# Side-chain swaps in a nanobody against a DUF5655 domain-containing protein

Target, a DUF5655 domain-containing protein from Eubacteriales: MDENILHFFDQDPDALPLYERLEKRILSEISDVRIKVQKTQITFYNSHLFACVSFAKVRKAADRPDSYIVVTFGLEHRAESPRIDIATEPYPNRWTHHVLISEPAEIDDELMAWIREAAEFSAKKKSAGRRNAS

Starting nanobody (VHH): QVQLQESGGGLVQAGGSLRLSCAASGSTDDIYLMGWYRQAPGKEREFVAAILSDGSTAYADSVKGRFTISRDNAKNTVYLQMNSLKPEDTAVYYCAVLLEDDEFYLYWGQGTQVTVSS

The two are predicted to dock like this:
Amino acid sequence: MDENILHFFDQDPDALPLYERLEKRILSEISDVRIKVQKTQITFYNSHLFACVSFAKVRKAADRPDSYIVVTFGLEHRAESPRIDIATEPYPNRWTHHVLISEPAEIDDELMAWIREAAEFSAKKKSAGRRNAS
Amino acid sequence: QVQLQESGGGLVQAGGSLRLSCAASGSTDDIYLMGWYRQAPGKEREFVAAILSDGSTAYADSVKGRFTISRDNAKNTVYLQMNSLKPEDTAVYYCAVLLEDDEFYLYWGQGTQVTVSS
């Protein structure tokens, strides 16, 4: 386990098993994936960013589980599902989706299909600028 | 961090023009997108126009043909030329950026008021 990932979960150690399950599926099912740990998110890349994990507050406090992760991913369309907590279109034909995950069973084939689609979309993009991905 | 400074807002009669400017300073090496958004009273903030680091542009349908976004790379500044203004364009206009390593979240400027009188 990367020490930077462990330190990211110091703020909620009980959420680490959710992240580990998700990371394992991403690395096993999607090719050419790199991981970058940042201050507020863990980010997944191929030629470009395609998903991240964070503790974003995408629900009102009363509706947030005690432990959770939020999976964020970009698609060229708005995915239609009650699971999507927030979807925004920062510019035309680019939709950012946020999905709160609080139980291992929610890391399922539907979630992985969205992440895989995001990775495929990302792989087609031109580099938008200089990127330090090492 | 990146800092954004907007200017150029004001009061103008319908049919008139304004040019908004947004200068970015600080940590600007990783800007993926610079754009303009607007918020009218009682409404959600909405996309207006953007220019990406590769020079491509995008516009909301409501402003196509009337507004033009451009960039001065030497100054890290984007401009929004607003022509044929309508009262419906009245809003606070916000500059915002997407960063390459944090592109899921917009970083916002303070906003500049545009008021179009009929």

The site comprised a set of target strands and their neighbouring loops. Binder F104 and Y105, in CDR3, lay against the strands, while binder Y32, L33, Y37, F47 and L98 gathered around the target's P90–Y91–P92 loop. Numbering is sequential along each chain and follows no antibody scheme. All structures and binding effects were computed, not measured.

## 1. Y32K and L33I

Both swaps fell in CDR1, where Y32 hydrogen-bonded to target Y91 and L33 packed against it. In the prediction, the pair seemed to hurt binding severely, and the starting sequence remained the working design. No reliable pose emerged. Losing a ring and moving a branch point may have spoiled the fit around target Y91, but the effects were not separated.

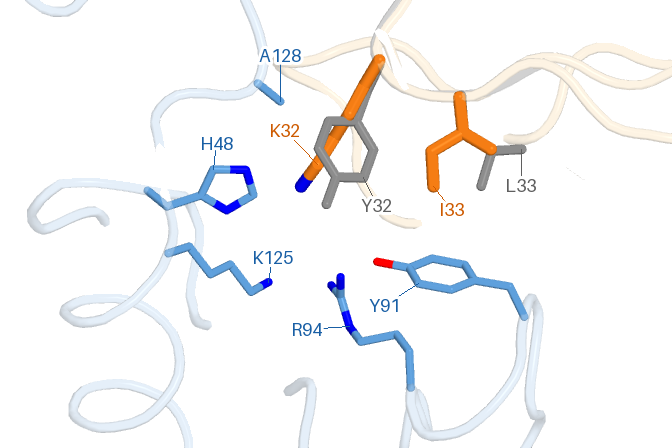
Y32K and L33I overlaid on the earlier pose near target H48, Y91 and R94, with old side chains gray, new ones orange and target residues blue. In every panel, a dashed line is a polar contact in that particular model; the text follows the consensus of the predictions, so the two can differ.

## 2. A58D, E100K and Y105I

Binder A58, in CDR2, grazed target P92. In CDR3, E100 brushed target H48, L49, A128 and R131, and Y105 rested on target H98. With these swaps applied, binding was predicted to weaken, and they were dropped. The variant could not be placed confidently. A new charge beside the nonpolar target P92 was one possible cost.

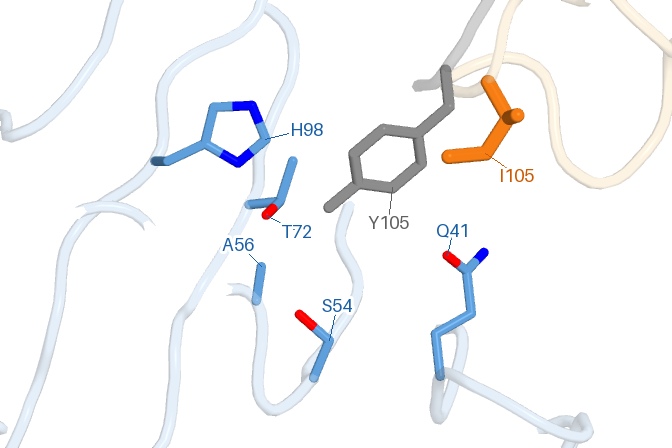
Y105I overlaid on the earlier pose, near target Q41, T72 and H98.

## 3. S53G, D101S and Y105L

Binder S53, in CDR2, lightly contacted target A128, the D101 backbone hydrogen-bonded to target Q38, and Y105 met target H98. Benchmarked against the working design, this variant ranked lower for predicted binding and was set aside. Without a dependable pose, contacts could not explain the result, although glycine may have loosened CDR2.

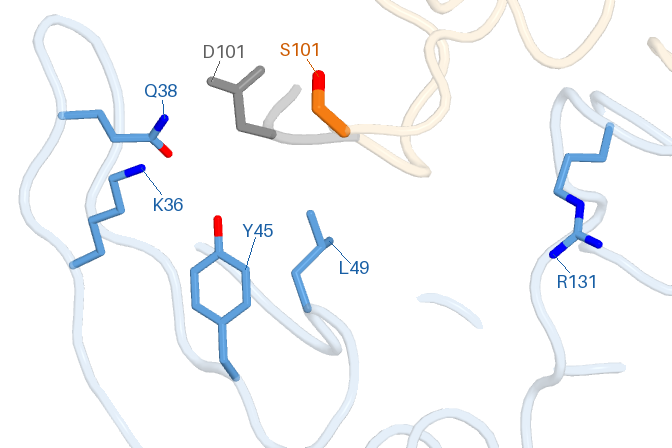
D101S with target K36, Q38 and L49.

## 4. Y32F

This swap removed the hydroxyl from binder Y32, a hydrogen-bond partner of target Y91. Computationally, the variant bound comparably to the working design, which stayed unchanged. F32 packed against target Y91, and binder L106 gained contact with target P90. The hydroxyl thus appeared dispensable, perhaps because packing compensated for it.

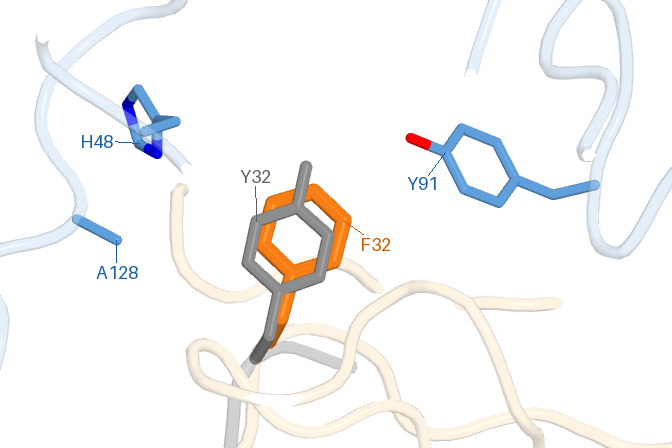
Y32F with target H48, Y91 and A128.

## 5. L33N, L52V and F104Y

Binder L33 packed against target Y91, which L52 in CDR2 only skimmed. Binder F104 covered target A51, C52, T72, F73 and T96. This combination worsened modelled binding greatly and was discarded. No trustworthy pose was found. L33N and F104Y both put polar groups into packing positions, where they may have lacked hydrogen-bond partners.

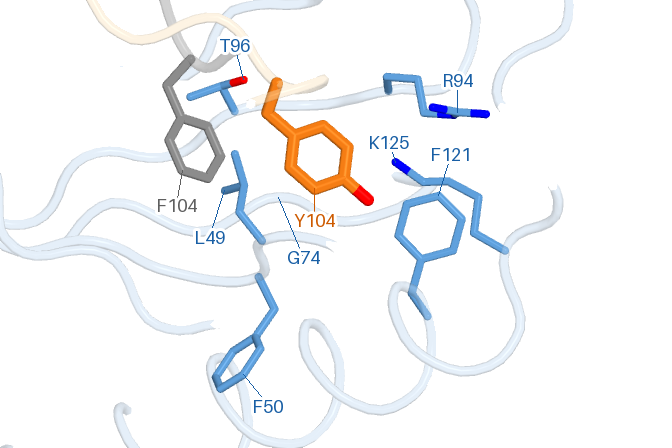
F104Y with target L49, F50, G74 and T96.

## 6. L52F and F104L

Here binder L52, at the edge of target Y91, gained a ring, while F104 on the target strands lost one. The variant came out ahead in predicted binding and became the working design.

The pose shifted. F52 packed against target Y91, and L104 settled on target L49, A51, T72 and F73, with a backbone hydrogen bond to target T96. In the framework, Y37 and F47 gained packing with target P90, and E44 formed a salt bridge to target R78. Binder D101 lost its bond to target Q38. A larger residue at 52 and a smaller one at 104 plausibly seated the framework more closely, though neither swap was tested alone.

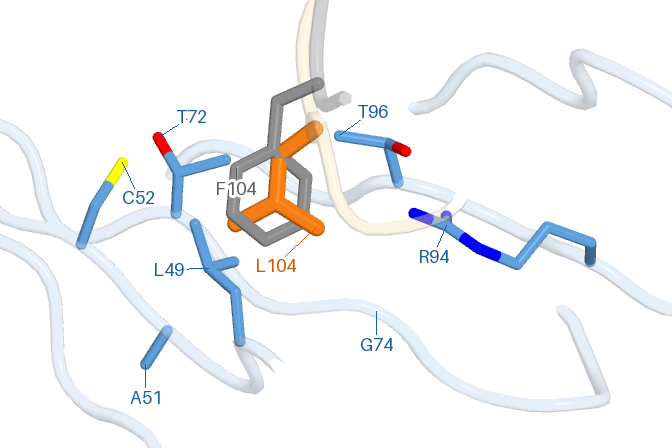
F104L with target L49, A51, T72 and T96.

## 7. Y32T

In the shifted pose, binder Y32 lay against target Y91. Swapping it for threonine seemed neutral for predicted binding, and the change was not kept. T32 made no persistent target contact, and binder E103 lost a backbone hydrogen bond to target R94. The ring at 32 apparently contributed little, perhaps because other binder residues already surrounded target Y91.

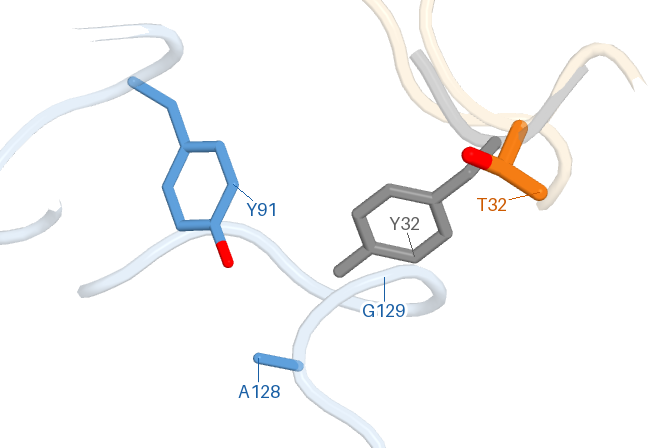
Y32T with target Y91, A128 and G129.

## 8. D101Q

Binder D101, in CDR3, now hydrogen-bonded to target Y91. With D101Q applied, binding was expected to persist largely unchanged, and the working design stood. Q101 only grazed target L49, suggesting that neither the charge nor the hydrogen bond was essential.

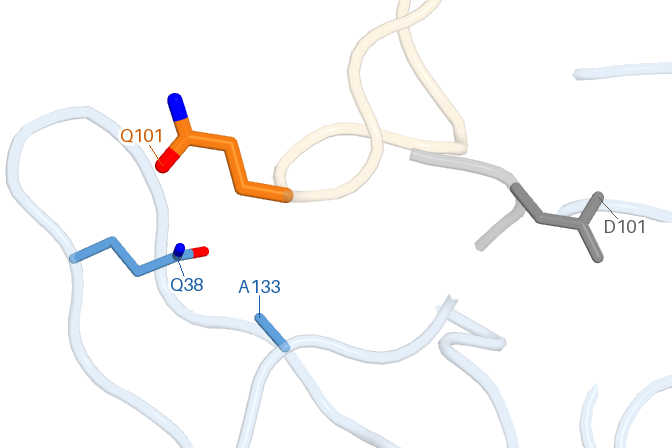
D101Q near target Q38 and A133, with the old binder overlaid on the new pose.

## 9. F52R, L104S and Y105S

Binder F52 rested on target Y91 and L104 on the patch around target A51. Binder Y105 packed against target T72 and H98, also hydrogen-bonding to the threonine. Against the working design, the variant ranked far lower for predicted binding and was rejected. It had no well-defined pose. Replacing these side chains with charged or small polar ones probably removed much of the buried nonpolar surface.

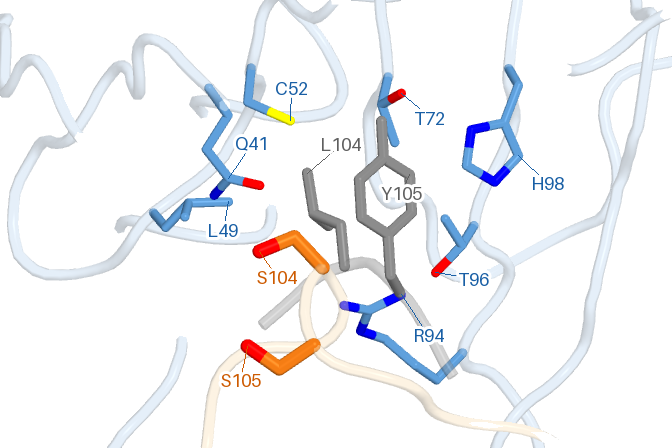
L104S and Y105S overlaid on the earlier pose, near target L49, T72 and H98.

## 10. F52T and L104D

These swaps replaced binder F52, against target Y91, and L104, against target L49, A51, T72 and F73. Computationally, the variant bound much less favorably than the working design and was not retained. Its placement was uncertain. Burying a carboxylate on a largely nonpolar patch was probably costly, and threonine may have been too short to reach target Y91.

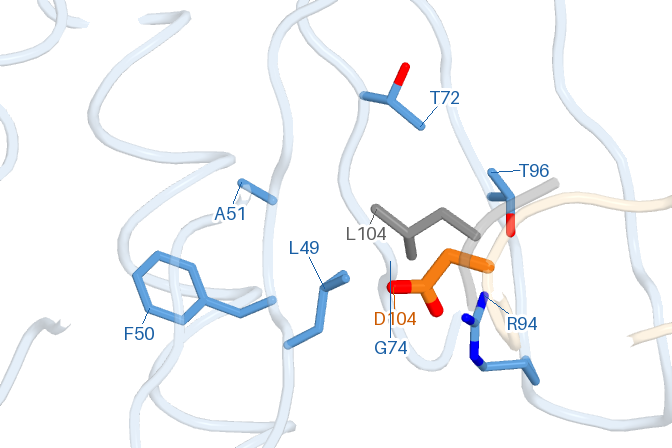
L104D overlaid on the earlier pose, near target L49, A51 and T72.

## 11. D101M, E103Q and L104R

Within CDR3, D101 hydrogen-bonded to target Y91, E103 made a backbone hydrogen bond to target R94, and L104 occupied the nonpolar patch. Together the swaps sharply worsened modelled binding and were abandoned. No credible pose resulted. Since position 101 had tolerated glutamine, the long, charged arginine at 104 was the likeliest cause, although it was not isolated.

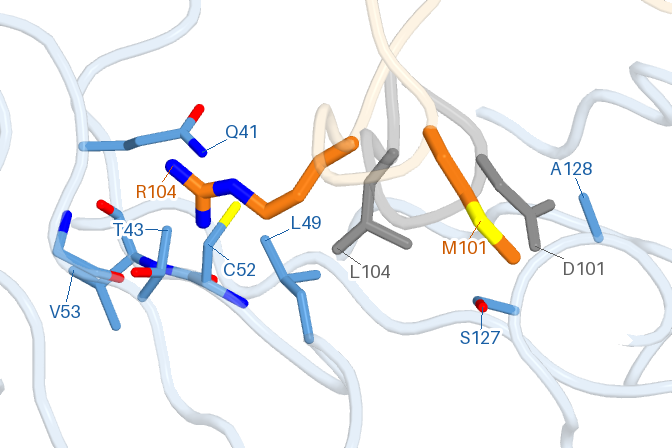
L104R and D101M overlaid on the earlier pose, near target Q41, L49 and C52.

## 12. F52Y and L106I

Binder F52 packed against target Y91, and L106, in CDR3, against target P90. The variant came out far behind in predicted binding, leaving the working design in place. There was no reliable pose to explain so large an effect from conservative swaps. An added hydroxyl or a relocated branch may have disturbed a close fit around the target loop.

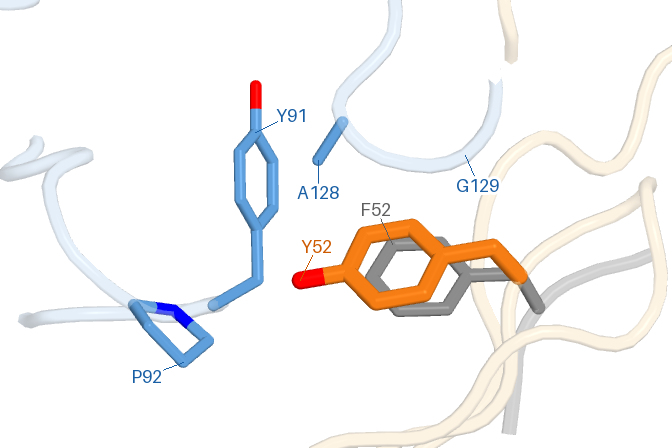
F52Y with target Y91 and P92.

## 13. Y32F, E100R and D102N

Binder Y32 lay on target Y91. In CDR3, E100 had no lasting target contact, and D102 brushed target H48 and L49. In the prediction these swaps seemed to help binding, and all three entered the working design.

F32 kept the packing with target Y91, and R100 hydrogen-bonded to the backbone of target G129. N102 hydrogen-bonded to target Q41 and packed against target L49. Binder L98 gained contact with target P90, while E103 lost its backbone bond to target R94. Because Y32F alone had been neutral in an earlier background, the gain plausibly came from replacing acidic CDR3 side chains with hydrogen-bond donors.

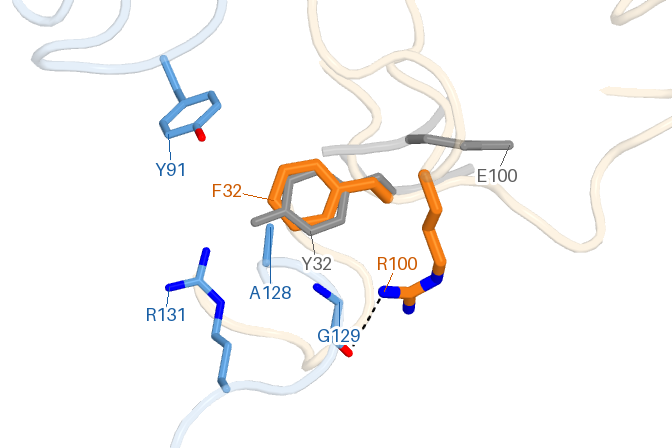
Y32F and E100R with target Y91, G129 and R131.

## 14. L98W

Binder L98, near the start of CDR3, sat against target P90 and Y91. With L98W applied, binding was predicted to weaken greatly, so leucine stayed. W98 contacted target P90 and T96 in a shifted pose. Binder L104 lost its backbone bond to target T96, and Y105 lost its packing with target C52 and its hydrogen bond to target S54. The bulky indole probably pushed CDR3 out of position on the strands.

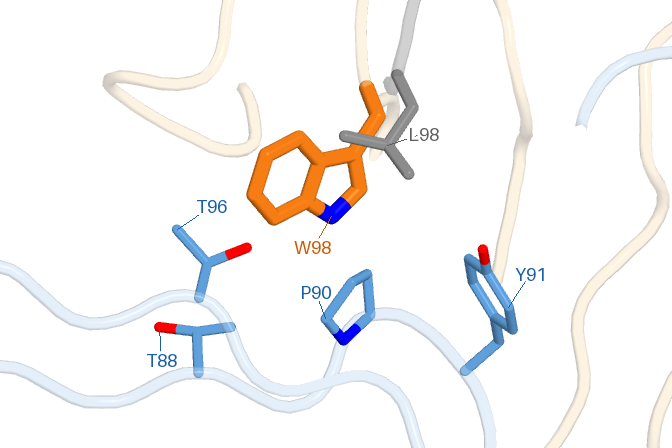
L98W with target T88, P90, Y91 and T96.

## 15. Y105I

Binder Y105 packed against target Q41, C52, T72 and H98 and hydrogen-bonded to target S54 and T72. The isoleucine variant came out ahead of the working design in predicted binding and replaced it. I105 only skimmed target Q41, C52, T72 and H98, so the contacts did not explain the gain. The same swap had been part of variant 2, where its companions or the earlier pose may have accounted for the loss.

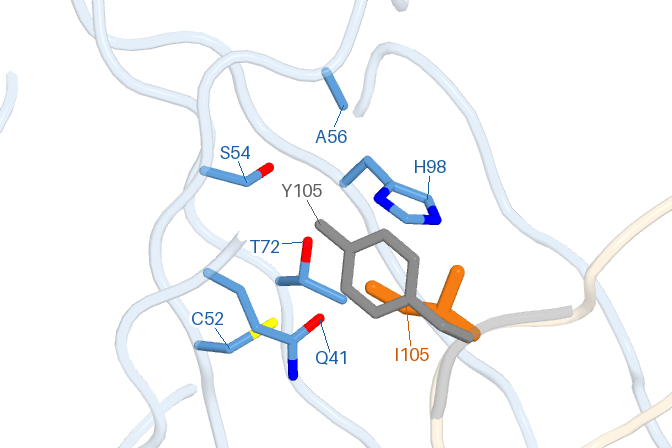
Y105I with target Q41, C52, T72 and H98.

## The resulting design and the target's preferences

The best design overall was variant 15: QVQLQESGGGLVQAGGSLRLSCAASGSTDDIFLMGWYRQAPGKEREFVAAIFSDGSTAYADSVKGRFTISRDNAKNTVYLQMNSLKPEDTAVYYCAVLLRDNELILYWGQGTQVTVSS

It carried Y32F, L52F, E100R, D102N, F104L and Y105I, ranked far above the start for predicted binding, and had a confidently modelled interface.

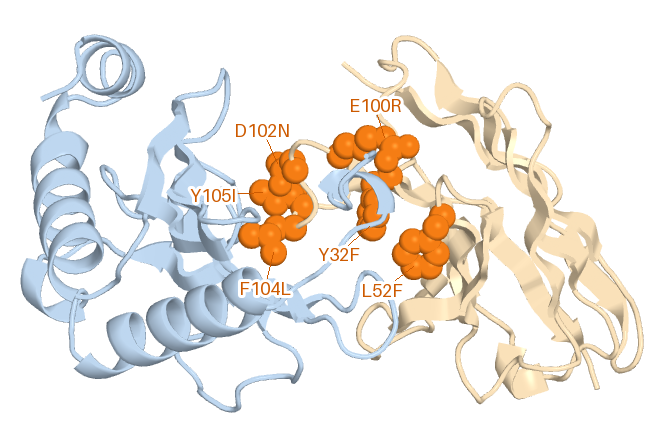
The whole final complex, with the target pale blue, the binder pale orange and side chains that differ from the start as orange spheres.

The predictions favored a close, largely nonpolar enclosure of the target's P90–Y91–P92 loop. The binder supplied rings at Y37, F47 and F52, leucines at 33, 98 and 106, and a small alanine at 58. On the target strands, the favored arrangement was leucine at binder position 104 beside isoleucine at 105. Around this core, binder E44 and E103 formed salt bridges with target R78 and K125, respectively, N102 hydrogen-bonded to target Q41, and W108 rested on target T88. Donors at binder positions 100 and 102 were favored over acids as part of a combined swap, while 32 and 101 tolerated single swaps.

The clearest thing to avoid was tryptophan's bulk at binder position 98. The predictions also disfavored every variant with a polar or charged group at 104, a replacement for L33, or a residue other than leucine or phenylalanine at 52, even the conservative F52Y with L106I, although each of these was seen only alongside other swaps.